A binder at this site has to cover a stretch of β-strands where exposed phenylalanine and isoleucine side chains lie among small serines and threonines. The chemical problem is to bury the nonpolar groups without leaving nearby hydroxyls and backbone amides short of hydrogen bonds. The target is a PEP-CTERM protein-sorting domain from Chthonomonas calidirosea, and the binder is a three-helix miniprotein of 66 residues. All structures and effects on binding are computed, not measured.

Target sequence: MRSIKWFVGAAIGALLLAPGFAKANGIQYLFVSGSFQPTSTGFASPSSELVKLTDLSANPISPGAGPNYTLTVSGSGPHGIQGDLKDSANNLMFHFSNGTMSIFQTFQNIATFAVSGIKYSSIDPSIQSYIPQNSSGTFTGTTTSWNGTMGAFSGQFSASTPELGSSVAMATMLVGAGFLGFRKRR

Starting binder: SSEEVKEELFAALRRYGEKSPEMRADAENLMERYDEFAAFLEEHFGDKNAALRQYIAHLEKLIDAQ

In silico complex, binder last:
Amino acid sequence: MRSIKWFVGAAIGALLLAPGFAKANGIQYLFVSGSFQPTSTGFASPSSELVKLTDLSANPISPGAGPNYTLTVSGSGPHGIQGDLKDSANNLMFHFSNGTMSIFQTFQNIATFAVSGIKYSSIDPSIQSYIPQNSSGTFTGTTTSWNGTMGAFSGQFSASTPELGSSVAMATMLVGAGFLGFRKRR
Amino acid sequence: SSEEVKEELFAALRRYGEKSPEMRADAENLMERYDEFAAFLEEHFGDKNAALRQYIAHLEKLIDAQ
């Protein structure tokens, strides 16, 4: 594995606000260290990463005590996938639960997963503008590196409230990162 | 259109495969599994074409890093 930089994860999320009918909510997470241990149906223990956060437009954000956050995921799946995001002082930013795991390995060291149908809870006030109370959504990731049994992922958490429903979830582009720049094709 | 994005992916995969025999084998394998990958994205990501464009951007960065 070459020292794969975070750059792929960062490219994916910048473009995907659905203009005009619904405010897209969510955050992106960018791998710093650690790893998830995905399986065909879920995550083995331990699955935990240190990450940095942005909004869906790739602007850095620091809810609670930043700049690094611990993202922990568990569940043998395919249902009941859950996890926590905690700030650098170990304060809970949110819990998510009830996710259904799907994963597709494209290359030996690259996979994409989606944990759909998650419900957010215990949402800290400092992150509530990105992950509203009573919201649900999808947790996605694409590996920045994977050596067969452990993966380092960047991706996003999308969020919607009941009045924003599945149309917002469908409109939100769900993987990745905002440094790109797709728009920069100018 | 869906065919345009598929052709963009295949063009990126061919460029990726020019870098080494191992990368060529990986690229050819994914081209063979394209229908499975596209179905996965359609089922789980909501907007298949947007997800494919993001994956293409990933490949382009890997190509540039080689």

In the starting model, binder helix 2 lays L30, R33, E36, F37, F40, H44 and F45 along the target strands. Helices 1 and 3 help enclose target F107, and binder Y55 hydrogen-bonds to target T106. Each candidate is compared with the parent sequence, meaning the best design up to that point, and all replacements are in the binder.

A51L/Y55H/H58F, all in helix 3, scores far below the starting sequence. Beforehand, binder A51 has no stable contact, Y55 bonds to target T106, and binder H58 grazes target I110 and T143. The candidate cannot be placed reliably, so its contacts are unknown. A shorter histidine may fail to reach target T106, but the three effects cannot be separated.

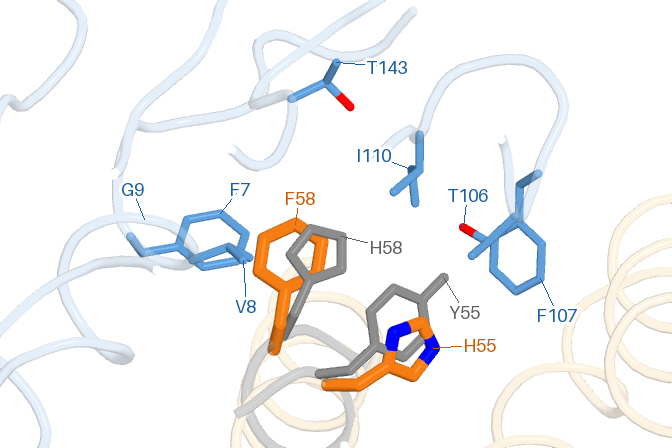
H58F and Y55H overlaid on the parent pose near target T106, I110 and T143, with old side chains gray, new ones orange and target residues blue. Only one of the repeated predictions is pictured each time, with dashes for its possible hydrogen bonds; the description keeps to bonds found in a majority of the models.

A50E/A51R/A65V greatly reduces predicted binding. None of these helix 3 alanines makes a lasting target contact, and no dependable complex emerges, so contacts do not explain the loss. Long, charged side chains may fit poorly at positions 50 and 51.

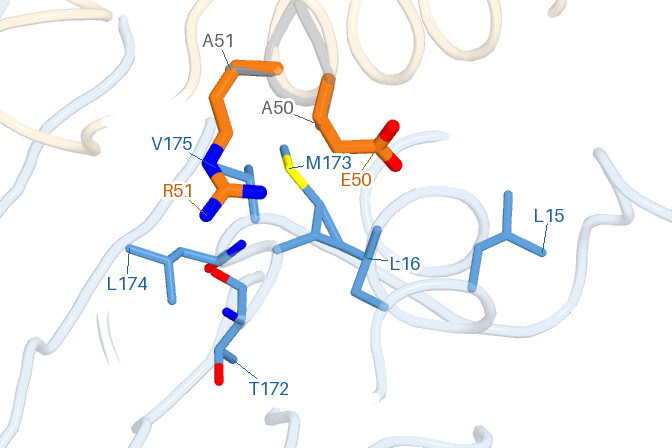
A51R and A50E on the parent pose, with target L15, L16 and M173.

F40S/F45V/Y55E is predicted to bind much worse. In the parent, binder F40 covers target S102, I103, F104 and T112, binder F45 meets target T112, A114 and T140, and binder Y55 holds target T106. Removing three aromatic rings probably sacrifices much of the buried surface, and the candidate has no convincing binding mode.

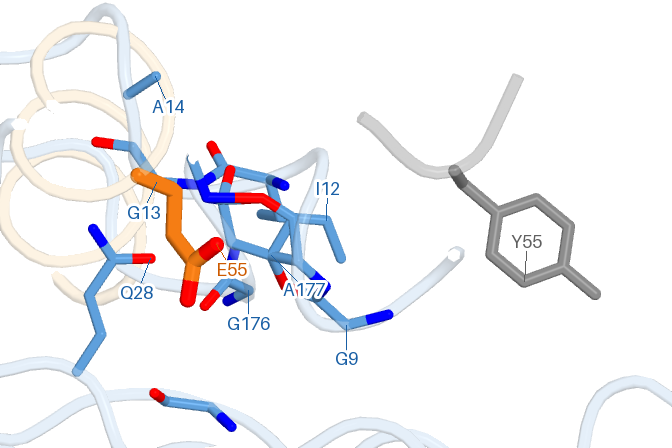
Y55E on the parent pose, with target A10, I12 and A14.

E42Q/H58F/D64Q is predicted to bind much better and becomes the parent sequence. Where histidine only brushed the surface, binder F58 packs against target I110 and T142. The pose shifts, and binder D26 gains packing and a backbone hydrogen bond with target Q108. Binder positions 42 and 64 make no stable contact before or after, so a nonpolar ring beside isoleucine is the likeliest cause, although it is not isolated. This suggests that A51L or Y55H drove the earlier loss involving H58F.

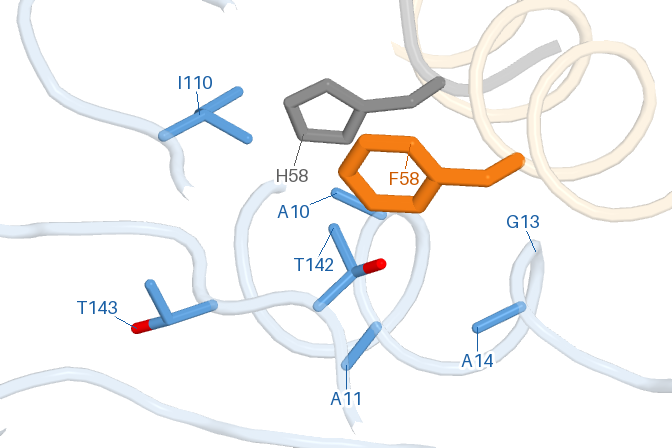
H58F with target I110, T142 and T143.

With M23E/L41Q/Q54A, predicted binding is sharply reduced and the binder's placement is uncertain. Binder Q54, in helix 3, had rested against target L16. Binder M23 and L41, in helix 2, have no steady target partner, but making them polar may weaken the helical bundle itself.

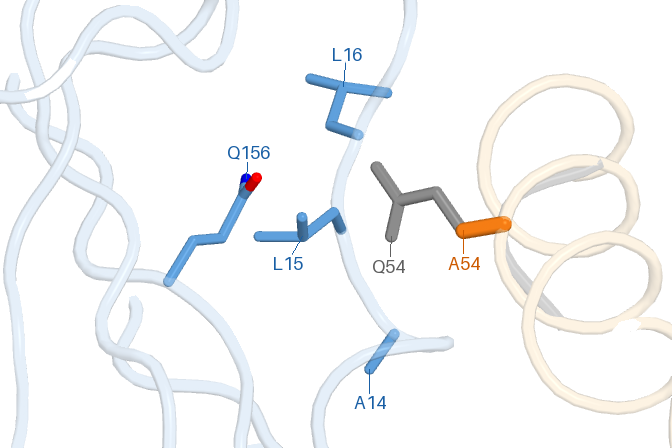
Q54A on the parent pose, with target A14, L15 and L16.

The helix 2 set R33M/F37Q/H44F is predicted to be very harmful. Binder R33 had hydrogen-bonded to the backbone of target Q105 and T106, and binder H44 to target S102; methionine and phenylalanine cannot reproduce these bonds. Glutamine also replaces a ring lying against target F104 and T106. No reliable pose remains to show which loss matters most.

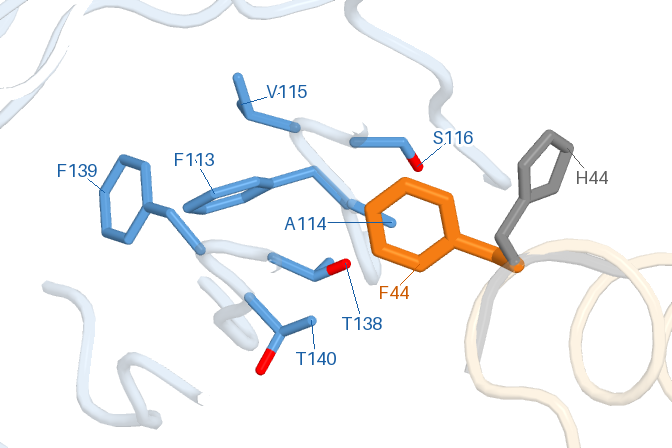
H44F on the parent pose, with target A114, S116 and T140.

F40W/E43K/E60D scores above the parent sequence and is carried forward. In a shifted pose, binder W40 keeps the phenylalanine's contacts with target S102, I103, F104 and T112, reaches target A114, and hydrogen-bonds to target S102. An indole offers both a broad face and an NH donor, which plausibly suits this mixed patch. Binder positions 43 and 60 remain without stable target contacts, though they may contribute indirectly.

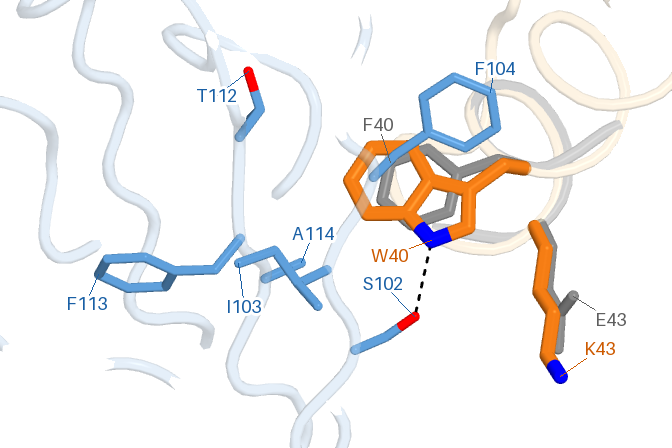
F40W and E43K, with the earlier binder overlaid on the new pose, near target S102, F104 and A114.

W40Y/A51W/F58M scores far below this new parent and yields no trustworthy complex. Tyrosine moves the donor that binder W40 offered to target S102, and methionine removes the ring against target I110 and T144. Tryptophan may also crowd position 51, where alanine just reaches target M173.

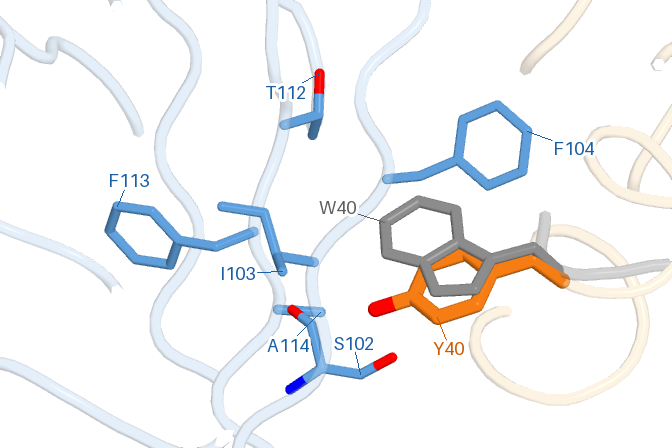
W40Y on the parent pose, with target S102, F104 and T112.

Predicted binding is strongly reduced by E36V/F58V/L59M. In the parent, these positions contact target F104, I110 with T144, and F107, respectively; their new contacts are unresolved. Valine is short and β-branched, so it may both leave gaps and destabilize helices 2 and 3.

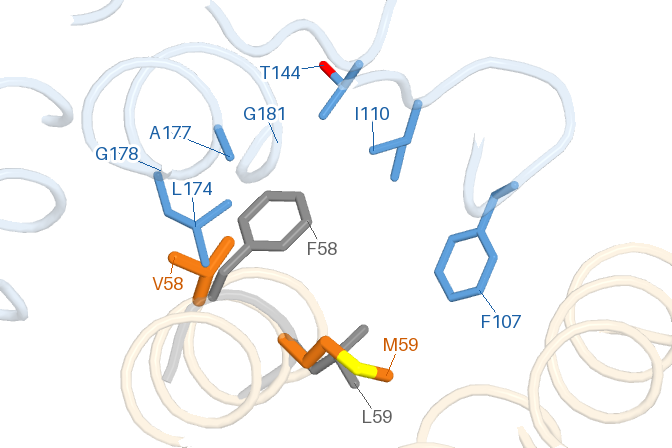
F58V and L59M on the parent pose, with target F107, I110 and T144.

L30E/E36V/Q54E is predicted to bind far worse, without a well-defined pose. Binder L30 had packed against target T106 and F107, where a carboxylate would probably be costly to bury. Binder E36's contact with target F104 is also at risk, and position 54 acquires a charge near nonpolar target A14 and M173.

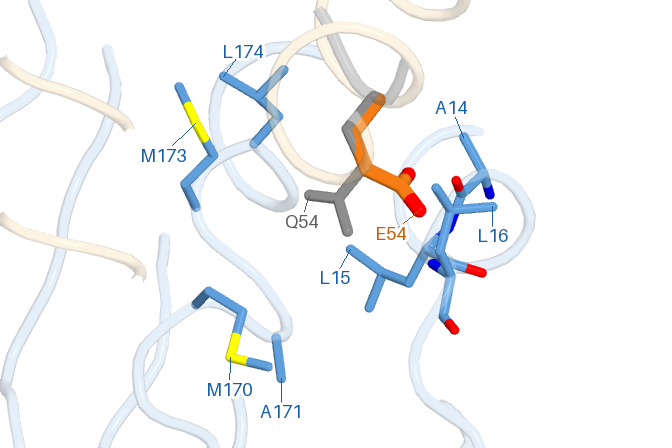
Q54E on the parent pose, with target A14, A171 and M173.

W40F/Q42E/Y55F scores far below the parent sequence, and its docking is unreliable. The phenylalanines retain aromatic bulk but lack the groups that bonded to target S102 and T106. Because binder F40 and E42 were compatible with a defined pose in the starting design, suspicion falls on the missing Y55 hydroxyl, perhaps together with the missing indole NH.

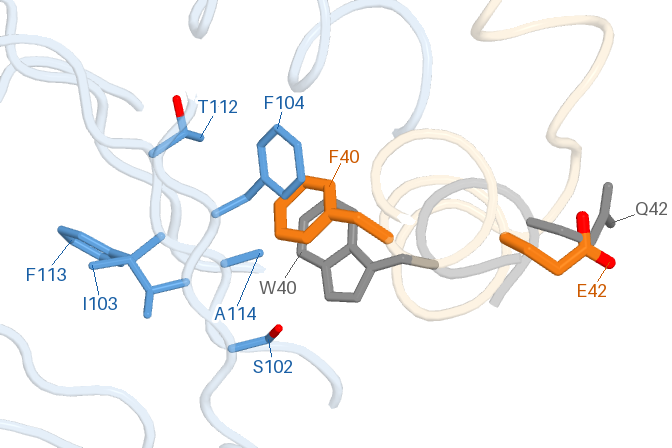
W40F and Q42E with target S102, F104 and T112.

W40F/F58Y/L62A is predicted to be highly harmful. As the pose shifts, binder Y58 leaves target I110, lies against target F7, T142 and T144, and bonds to the T144 backbone. Binder A62 also meets target F7, and binder H44 gains a bond to target S116. However, position 40 loses its bond to target S102, binder Y55 releases target T106, and binder L13 leaves target F107. The new contacts apparently do not compensate for the old.

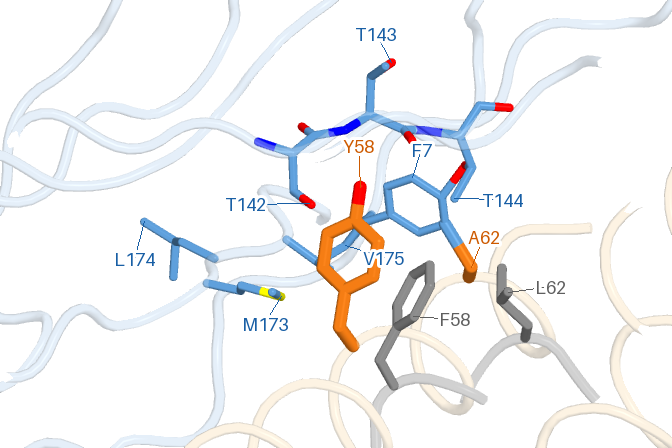
F58Y and L62A with target F7, T142 and T144.

For A50K/R53A/Y55V, in helix 3, predicted binding is greatly reduced and no credible arrangement is found. Lysine puts a charge where binder A50 touched target L16, while valine lacks both the reach and the hydroxyl that binder Y55 presented to target T106. Either could be responsible; binder R53 had no persistent target contact.

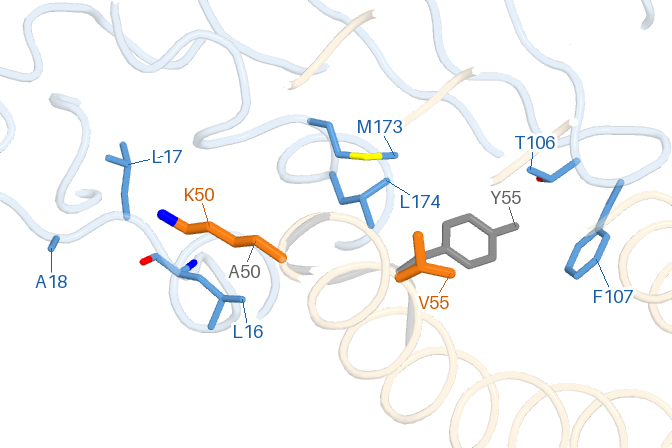
Y55V and A50K on the parent pose, with target L16, T106 and F107.

The candidate F45L/Q54R/F58W is predicted to bind much worse. Its pose shifts, and binder L45 keeps neither of the phenylalanine's contacts, target T140 and M173. Binder R54 gains packing with target L16 and L17 and a bond to the L16 backbone, while binder W58 keeps target I110 but exchanges T144 for F107. Lost coverage at position 45, or displacement by the larger ring at 58, may outweigh these gains.

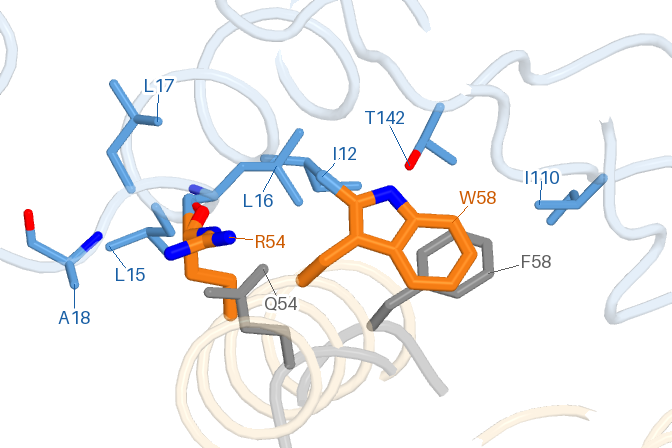
F58W and Q54R with target L16, L17 and I110.

Y55K/K61I/L62I scores far below the parent, leaving the binding mode undetermined. Lysine can donate a hydrogen bond, but its flexible, charged chain is probably a poor substitute for tyrosine against target T106. In the parent, binder K61 has no stable partner, and binder L62 only skims target I110 and T144.

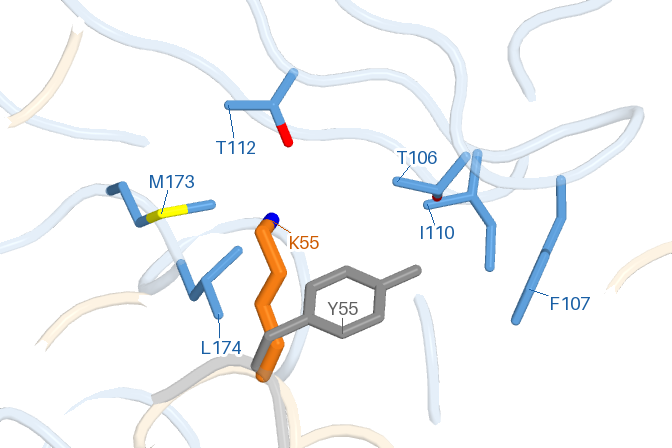
Y55K on the parent pose, with target T106, F107 and I110.

Q54P/F58L/K61R markedly reduces predicted binding, and the model settles on no clear pose. Binder Q54 touches the target only lightly, but proline lacks a backbone NH and may distort helix 3 immediately before Y55. Leucine may also cover target I110 and T144 less well than the ring, whereas K61R conserves a charge outside the interface.

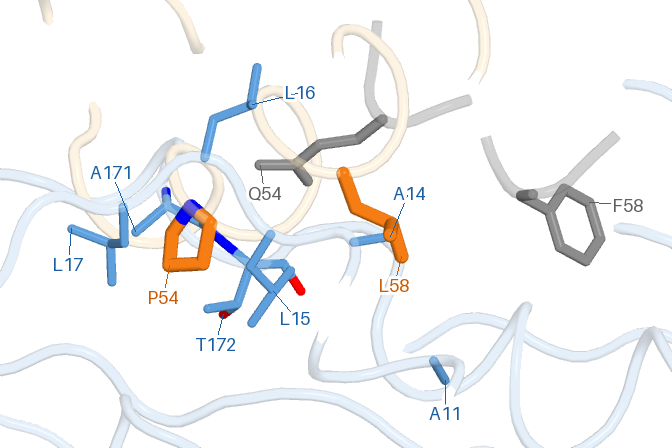
F58L and Q54P on the parent pose, with target A14, L16 and A171.

Together, L13M/E36P/Y55F are predicted to be very harmful. Binder L13 had contacted target F107, and binder E36 target F104; the new contacts cannot be assigned. The hydroxyl that bonds to target T106 is again absent, but a proline within helix 2 is an equally plausible cause.

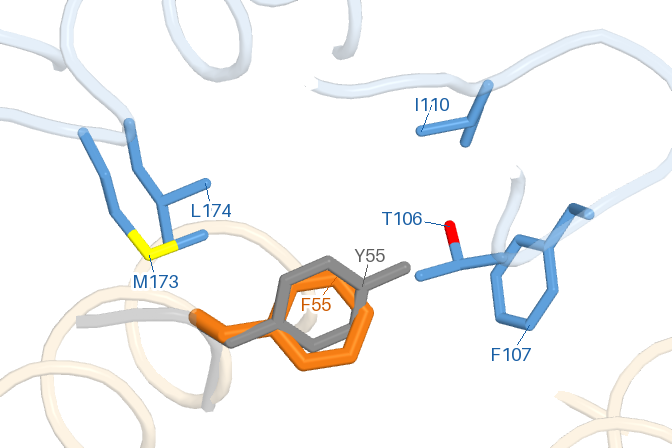
Y55F on the parent pose, with target T106, F107 and I110.

Y16E/R33L/A50I is predicted to bind far worse and has no secure placement. Glutamate replaces a helix 1 ring that lay against target F107, and leucine cannot supply arginine's bonds to the backbone of target Q105 and T106. Both changes appear to mismatch polarity with the surface, while isoleucine adds bulk beside target L16.

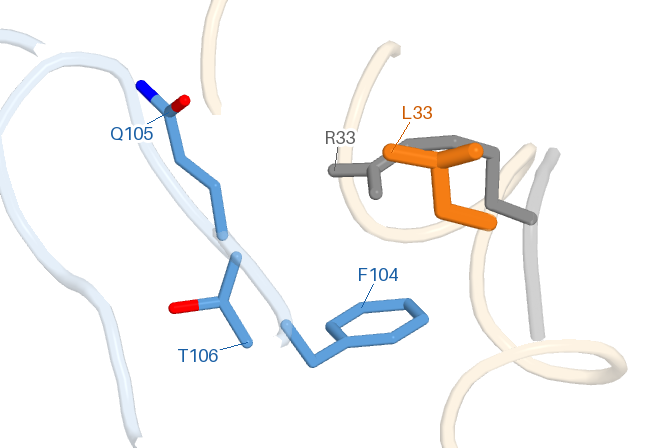
R33L on the parent pose, with target F104, Q105 and T106.

The best design overall combines E42Q/H58F/D64Q with F40W/E43K/E60D. It scores far above the starting sequence, and its interface is predicted with confidence.

Final binder: SSEEVKEELFAALRRYGEKSPEMRADAENLMERYDEFAAWLQKHFGDKNAALRQYIAFLDKLIQAQ

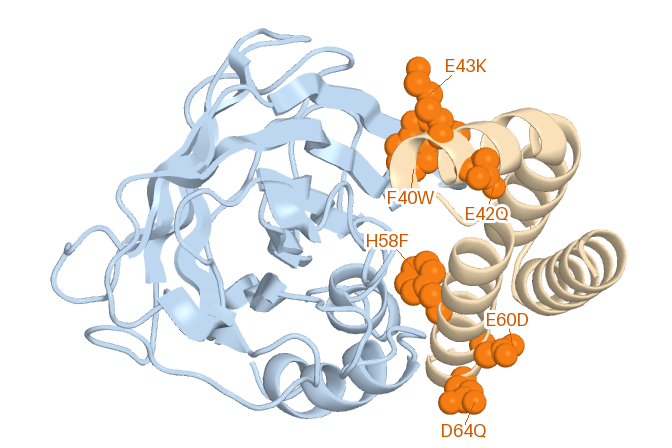
The whole final complex, with the target pale blue, the binder pale orange and side chains that differ from the start as orange spheres.

The predictions favor a binder that combines nonpolar coverage of the strands with a few well-placed hydrogen bonds. Binder L13, Y16, L30 and L59 enclose target F107, while binder E36, F37 and W40 cover target F104. Phenylalanine is the preferred residue among those tried at binder position 58, against target I110 and T144, and at position 45, against target T140 and M173. Beside the target's hydroxyls, the models favor rings that can also hydrogen-bond: binder W40 and H44 at target S102, and binder Y55 at target T106. Binder R33 and D26 supply polar partners for the target backbone at Q105, T106 and Q108.

The predictions disfavor candidates that shrink the interface aromatics, remove the Y55 hydroxyl or the R33 guanidinium, place charge against nonpolar patches, enlarge binder A50 or A51, or put proline in a helix. New contacts gained at the expense of established ones also fare poorly. Because every candidate carries three replacements, these preferences are inferences from combinations rather than isolated effects of single residues.